The target was a CGGC domain-containing protein from Bacillota.

Target sequence: MKKIAVLRCLRVSASCTGSGCLRAMNEKTGAFERYGDETLQAVAFFTCNGCKENKLPNQEGINKKIERIKKINPDALHLSNCTMPKDEGGSRVICPVIKKLEDEFTAAGITVVRGTH

Starting minibinder: GMREFYAQFSRRELREYIRATEDFQDDVRSDIRSVRAKNAGKLSPYANYELAMNYDDLANSQEVLDVLRSLL

Backbone model:
């Protein structure tokens, strides 16, 4: 059994229900194909609030989320596609705030996977 | 409502939200193409459910996108 967490970007929250990411996890499609026949358990689905533009207290809130996810200790954290906006050439470029989270979780021994569906 | 909420945002913030919503729609369209390709034109009840959910995502996100664009 693998414990899976998913992180999404706040900027899509008015449009996104998370259903695409959770459907891909349940069906093991996209980035979740890597798990083969293993049973997956969704242990967290959370939204980054580290952007200045989100009108929320961003640094303290996101630091608390980081500590809570480390305590949950998922086997993998998947970065939803929305955390990697497309540049002018159509290539996905990870958001700098999300990159810091990726580095934090990697340093804590959590496998970070870029992508969901 | 939604217009009142986003009216608080700067033009830079609005552009970032617009771009994010457009990228979300691109991903949904890619998922639609994948569902159709995988089913070779014969859609199971589950494939029809997936398409319906994806089209709902497009319609709802378009409402958000229209509001965001109207504030620029």
């Amino acid at each position: 059994m693998k414990k899976i967490a998913v992180l999404r970007c706040l900027r899509v929250s008015a449009s996104c229900t998370g259903s695409g990411c959770l459907r891909a996890m349940n069906e093991k499609t996209g980035a979740f194909e890597r798990y083969g026949d293993e049973t997956l358990q969704a242990v967290a689905f959370f939204t980054c609030n580290g952007c200045k533009e989100n009108k929320l207290p961003n640094q303290e809130g996101i630091n608390k989320k980081i500590e809570r996810i480390k305590k949950i200790n998922p086997d993998a954290l998947h970065l939803s596609n929305c955390t990697m906006p497309k540049d002018e050439g159509g290539s996905r470029v990870i958001c700098p705030v999300i990159k810091k989270l990726e580095d934090e979780f990697t340093a804590a021994g959590i496998t970070v996977v870029r992508g969901t569906h | 409502g939604m217009r009142e909420f986003y009216a608080q945002f700067s033009r830079r913030e609005l552009r970032e939200y617009i771009r994010a919503t457009e990228d979300f729609q691109d991903d949904v369209r890619s998922d639609i193409r994948s569902v159709r390709a995988k089913n070779a034109g014969k859609l199971s009840p589950y494939a029809n459910y997936e398409l319906a959910m994806n089209y709902d995502d497009l319609a709802n996100s378009q409402e958000v996108l229209d509001v965001l664009r109207s504030l620029l």

All structures here were modelled, and the binding outcomes drawn from them are predictions, not measurements.

The first trial changed Asp23 to Leu and Asp27 to Glu on the binder's second helix. Asp23 had rested against the target's Lys86 and hydrogen-bonded to its backbone, while Asp27 had formed a salt bridge with target Arg92. The model suggested that the pair hindered recognition of the target. The variant could not be placed reliably. Leucine cannot make a side-chain hydrogen bond, and glutamate may have overreached Arg92, but either could have been responsible.

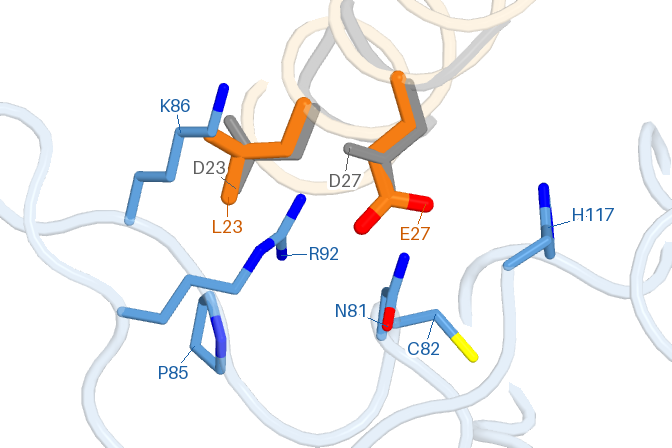
Asp23 to Leu and Asp27 to Glu, overlaid on the earlier pose near target Lys86 and Arg92, with old side chains gray, new ones orange and target residues blue. Each close-up shows one of several predicted models, with close polar atoms joined by dashes; some don't hold up in repeat predictions, and the text doesn't count them.

Next came Val64 to Ile on the binder's third helix, where valine had leaned on target Ala14. Relative to the running best, still the starting design, the predicted interaction was neither stronger nor weaker. Isoleucine reached target Ser15 as well as Ala14, but the extra methyl group apparently added little, and valine stayed.

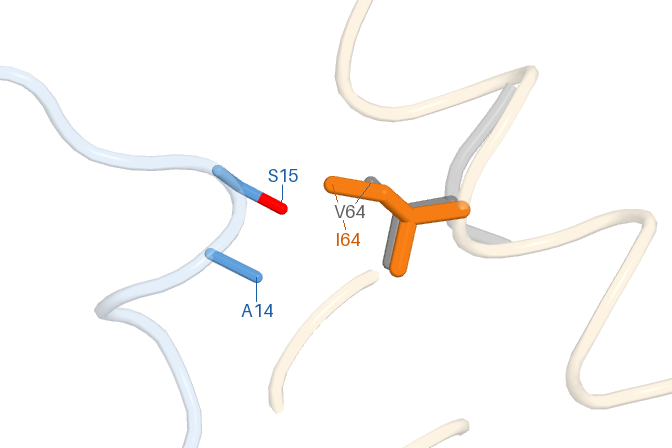
Val64 to Ile beside target Ala14 and Ser15.

The third trial combined Tyr6 to Gln on the first helix with Tyr17 to Phe on the second. Tyr6 had only grazed target Ala14, whereas Tyr17 had lain against target Arg11. The computed verdict was unfavorable. With no dependable pose, I could not tell whether losing the ring at position 6 or the hydroxyl at position 17 mattered more.

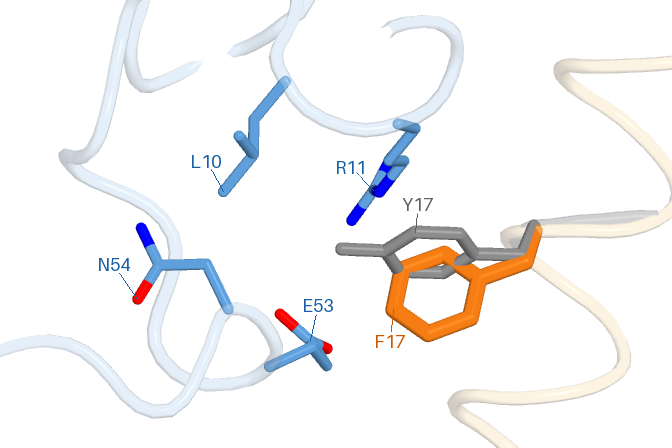
Tyr17 to Phe, overlaid on the earlier pose near target Leu10, Arg11 and Glu53.

Glu13 to Tyr replaced a second-helix residue that had touched target Glu53 and paired with target Lys55. This variant was predicted to bind less strongly. Its placement was uncertain, but a bulky neutral ring probably made a poor substitute for a carboxylate beside that lysine.

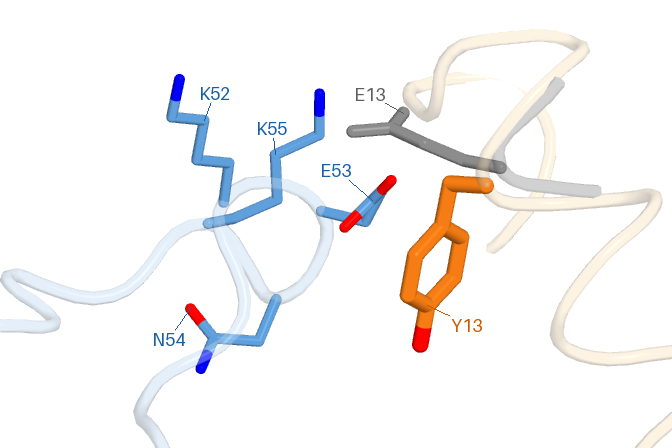
Glu13 to Tyr, superimposed on the earlier pose beside target Glu53 and Lys55.

The fifth trial took Glu16 to Gln on the second helix and Glu50 to Phe on the third. Glu16 had formed a salt bridge with target Arg11, and Glu50 one with target Arg23, although it also sat near the like charge of target Glu27. Together, the substitutions weakened the modelled interaction. No clear binding mode emerged, and giving up both ion pairs at once was a plausible cause.

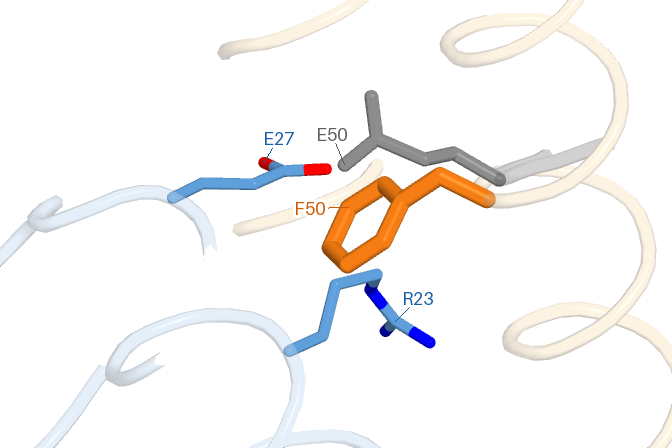
Glu50 to Phe, laid onto the earlier pose near target Arg23 and Glu27.

The binder then received Tyr17 to Asn and Tyr46 to Trp. Tyr17 had contacted target Arg11, and Tyr46, on the third helix, had hydrogen-bonded to target Glu27. The predicted outcome was a decline, leaving the starting design as the running best. The pose was unreliable, though asparagine may have covered too little of the arginine, and tryptophan could not offer the same hydroxyl.

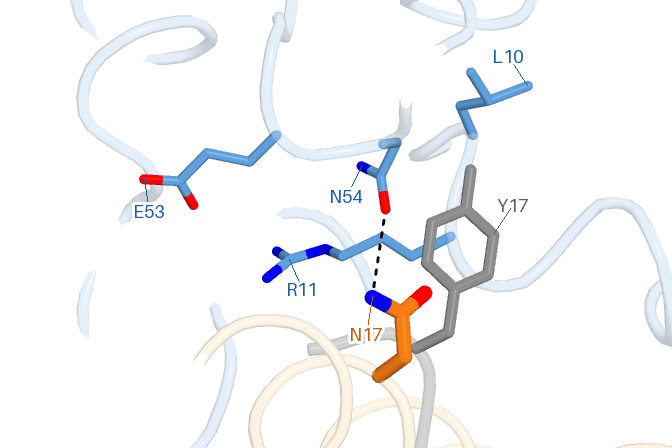
Tyr17 to Asn near target Leo10, Arg11 and Glu53.

The seventh trial paired Ser34 to Asp with Glu50 to Phe. Ser34, on the second helix, had made no lasting target contact, while Glu50 had sat by target Arg23 and Glu27. The model suggested that this enhanced recognition, and both substitutions were carried forward. Asp34 formed a salt bridge with Arg23, and Phe50 lay across target Ser19, Gly20 and Arg23. Binder Asp31, Val35 and Met53 gained packing against target His117, Arg23 and Ser19, respectively, while Val64 left target Ala14. My reading was that Asp34 took over the charge pairing while the ring added surface and removed a repulsion, though neither was tested alone.

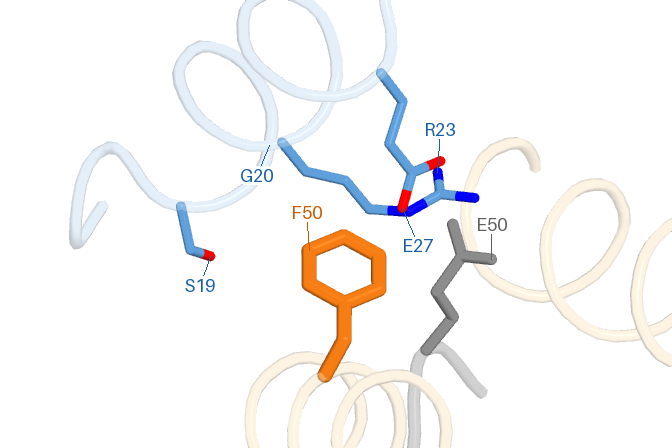
Glu50 to Phe among target Ser19, Gly20, Arg23 and Glu27.

Asp23 to Arg followed, at the binder residue that had held the backbone of target Lys86. Relative to the new running best, the predicted interaction was far weaker. The model did not settle on a pose. A long cation probably suited neither the backbone hydrogen bond nor the positive surroundings of target Lys86 and Arg92.

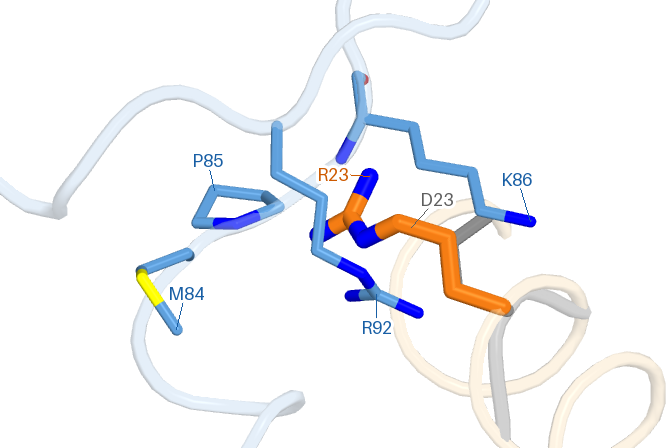
Asp23 to Arg, overlaid on the earlier pose near target Pro85, Lys86 and Arg92.

The ninth trial joined Phe9 to Tyr, in the loop between the first two helices, with Glu13 to Tyr. Both old residues had engaged target Lys55, one by packing and the other by charge. The computed verdict was strongly unfavorable. No trustworthy contacts were available. Tyr13 had already fared poorly alone, so the share due to the new hydroxyl at position 9 remained unclear.

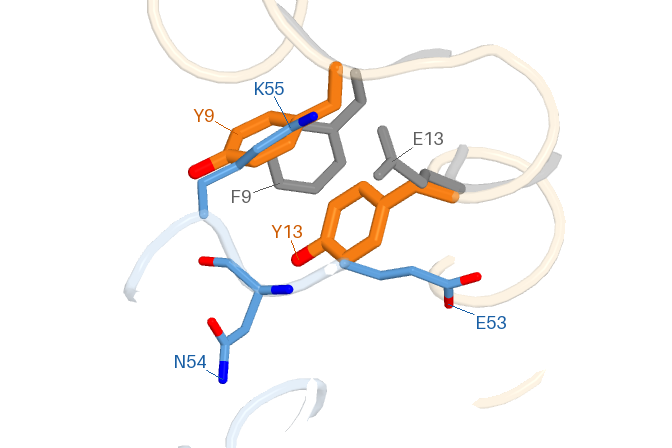
Phe9 to Tyr and Glu13 to Tyr, superimposed on the earlier pose near target Glu53 and Lys55.

Asp23 to Ser was then tried with the reversal of Phe50 to Glu. The aspartate had gripped target Lys86, and the ring had covered target Ser19, Gly20 and Arg23. The variant was predicted to bind less strongly. Its geometry was unresolved, but serine may have been too short for the backbone bond, and glutamate would have returned a negative charge near target Glu27.

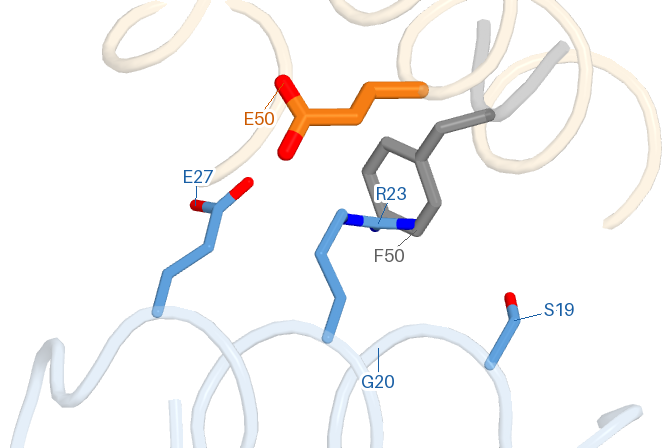
Phe50 to Glu beside target Ser19, Gly20, Arg23 and Glu27.

The eleventh trial changed only Phe9 to Glu, replacing the loop ring that had rested on target Lys55. It greatly weakened the modelled interaction. No convincing pose resulted. Although an acid could in principle pair with lysine, this position seemed to need nonpolar contact with the lysine's hydrocarbon stem.

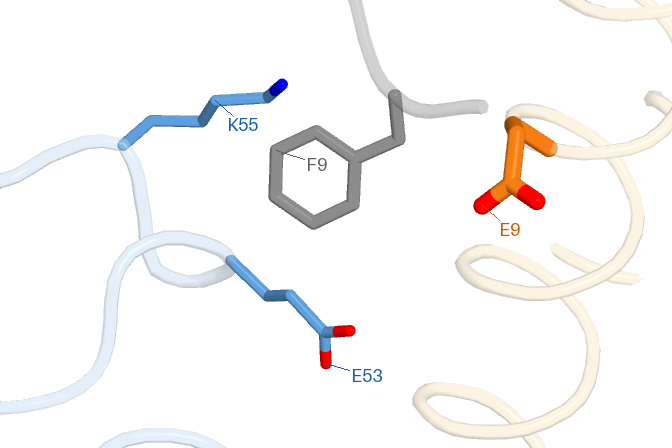
Phe9 to Glu, laid onto the earlier pose near target Glu53 and Lys55.

The next change was Val35 to Ile on the second helix, where valine had touched target Arg23. The predicted outcome was a large improvement, and this became the running best. Isoleucine kept the same partner. Nearby, binder Asp31 gained a salbridge with Arg23 and binder Tyr46 recovered its hydrogen bond to target Glu27, although binder Asp34 now lay near that acid. The extra methyl group may have seated the arginine better among the binder's aspartates.

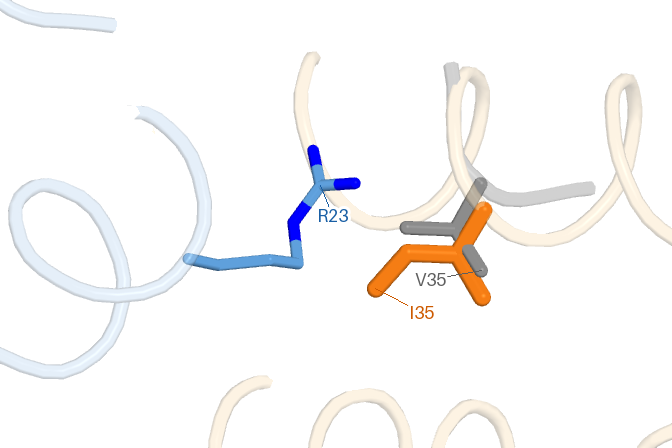
Val35 to Ile beside target Arg23.

The thirteenth trial combined Tyr17 to Phe with Met53 to Asn. Tyr17 had lain on target Arg11, and Met53, on the third helix, against target Thr17 and Ser19. The model suggested poorer recognition. Yet Phe17 still met Arg11, binder Glu16 gained packing there, and Asn53 hydrogen-bonded to both Thr17 and Ser19. Those bonds perhaps failed to repay the loss of methionine's packing, but the missing tyrosine hydroxyl could also have contributed.

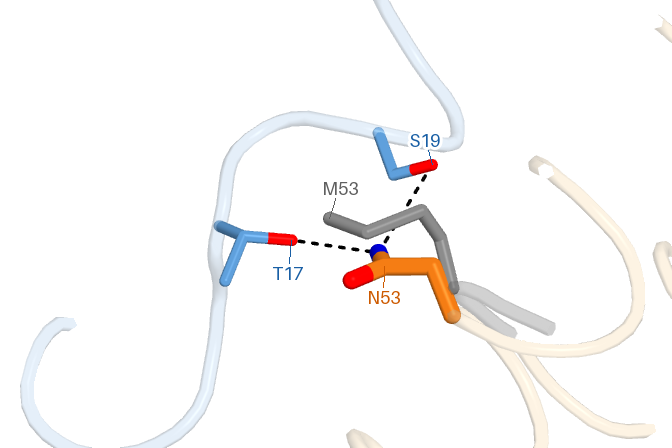
Met53 to Asn beside target Thr17 and Ser19.

Thr21 to Gln on the second helix came with Asp57 to Glu on the third. Thr21 had lacked a consistent partner, while Asp57 had hydrogen-bonded to target Thr17 and Ser19. Relative to the running best, the predicted interaction was stronger, and both were kept. Gln21 reached the backbone of target Arg11. Glu57 retained the old bonds, and also packed against Thr17 and bonded to its backbone. Binder Asn54 gained a hydrogen bond to target Ser19, and binder Asn60 and Ser61 engaged target Ser15. The longer side chains plausibly spanned gaps, though the credit could not be divided.

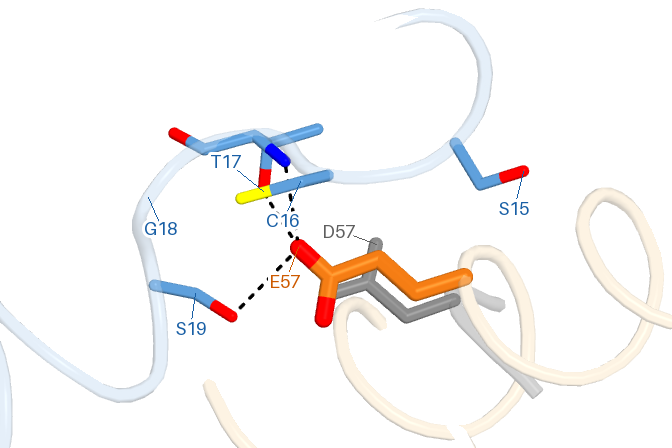
Asp57 to Glu alongside the target stretch from Ser15 to Ser19.

The fifteenth trial made Glu16 to Tyr and Glu57 to Lys. Glu16 had paired with target Arg11 while lying near target Glu53, and Glu57 had bonded to target Thr17 and Ser19. The computed verdict was heavily unfavorable. The complex could not be modelled with confidence. Tyrosine would have forfeited the salt bridge, and lysine, a donor, probably could not replace a hydrogen-bond acceptor.

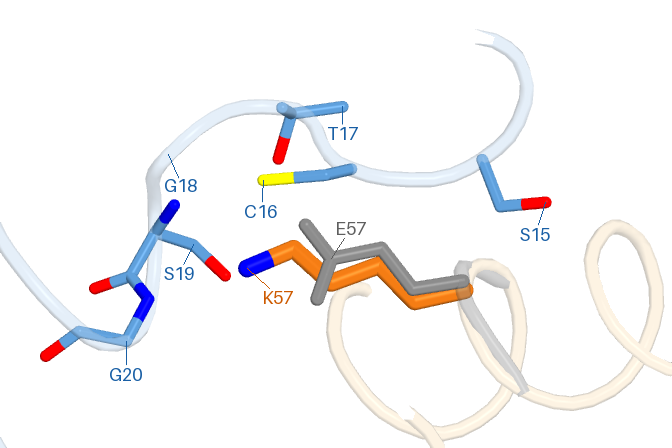
Glu57 to Lys, overlaid on the earlier pose along target Ser15 to Gly20.

Arg19 to Glu, on the second helix, was tried with Phe50 to Ile. By then Arg19 only brushed target Lys86, while Phe50 rested on target Ser19 and Arg23. The variant was predicted to bind far less strongly. Glu19 found no stable partner, Ile50 touched only Arg23, and binder Asp34 lost its salt bridge to that arginine. New contacts from binder Gln21 to target Ser15 and binder Val64 to target Ala14 did not compensate. I suspected that removing the ring disturbed the arginine site, although the charge reversal may also have mattered.

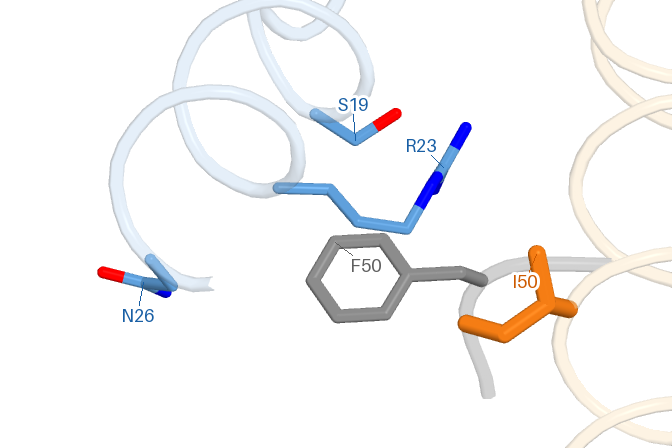
Phe50 to Ile near target Ser19, Arg23 and Asn26.

The seventeenth trial changed Gln8 to Ser and Glu16 to Ser. Gln8, on the first helix, had scarcely reached target Lys55, and Glu16 had formed the salt bridge with target Arg11. The pair weakened the modelled interaction. Ser8 remained marginal, while Ser16 hydrogen-bonded to target Arg11 and Glu53. Binder Gln21 gained a bond to target Ser15, but binder Asn54 and Ser61 lost theirs to target Ser19 and Ser15. Neutral hydrogen bonds were probably a poor exchange for the ion pair.

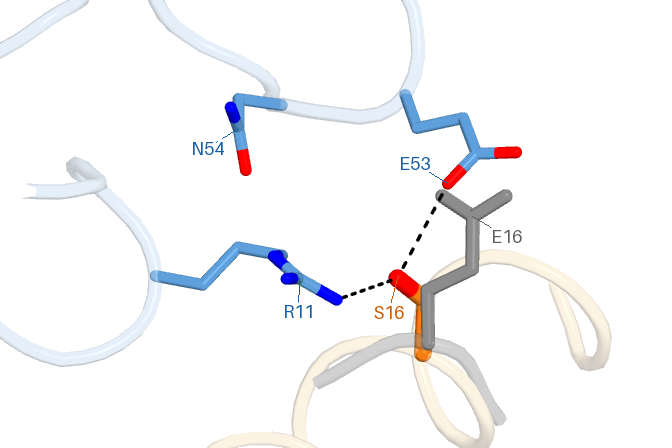
Glu16 to Ser near target Arg11 and Glu53.

The overall best was therefore the design from the fourteenth trial, carrying Thr21 to Gln, Ser34 to Asp, Val35 to Ile, Glu50 to Phe and Asp57 to Glu. It was predicted to bind far better than the starting design, with a confidently modelled interface.

Final sequence: GMREFYAQFSRRELREYIRAQEDFQDDVRSDIRDIRAKNAGKLSPYANYFLAMNYDELANSQEVLDVLRSLL

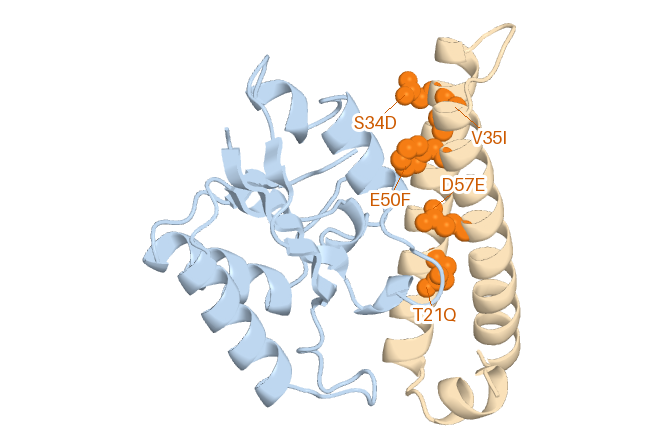
The whole final complex, with the target pale blue, the binder pale orange and the side chains that differ from the start as orange spheres.

Taken together, the predictions favored a binder that met the target's basic residues with acids and nearby packing. Around target Arg23, that meant Asp31 and Asp34 for charge, with Ile35 and aromatic Phe50 for contact. Only the isoleucine's benefit was isolated. At target Arg11, it meant Glu16 beside Tyr17, and at target Lys86 and Arg92, the acidic cluster of Asp23, Asp26 and Asp27. Target Lys55 suited the ring of binder Phe9, with Glu13 retained nearby. The predictions also favored polar side chains long enough to reach the target's backbone, Gln21 at Arg11 and Glu57 at Thr17.

They most clearly disfavored a positive charge at binder position 23, an acid at 9 and tyrosine at 13. On the less direct evidence of paired substitutions, they also argued against lysine at 57, removing the charge at 16, and trading the packing residues at 17, 50 or 53 for smaller ones, even where new hydrogen bonds appeared.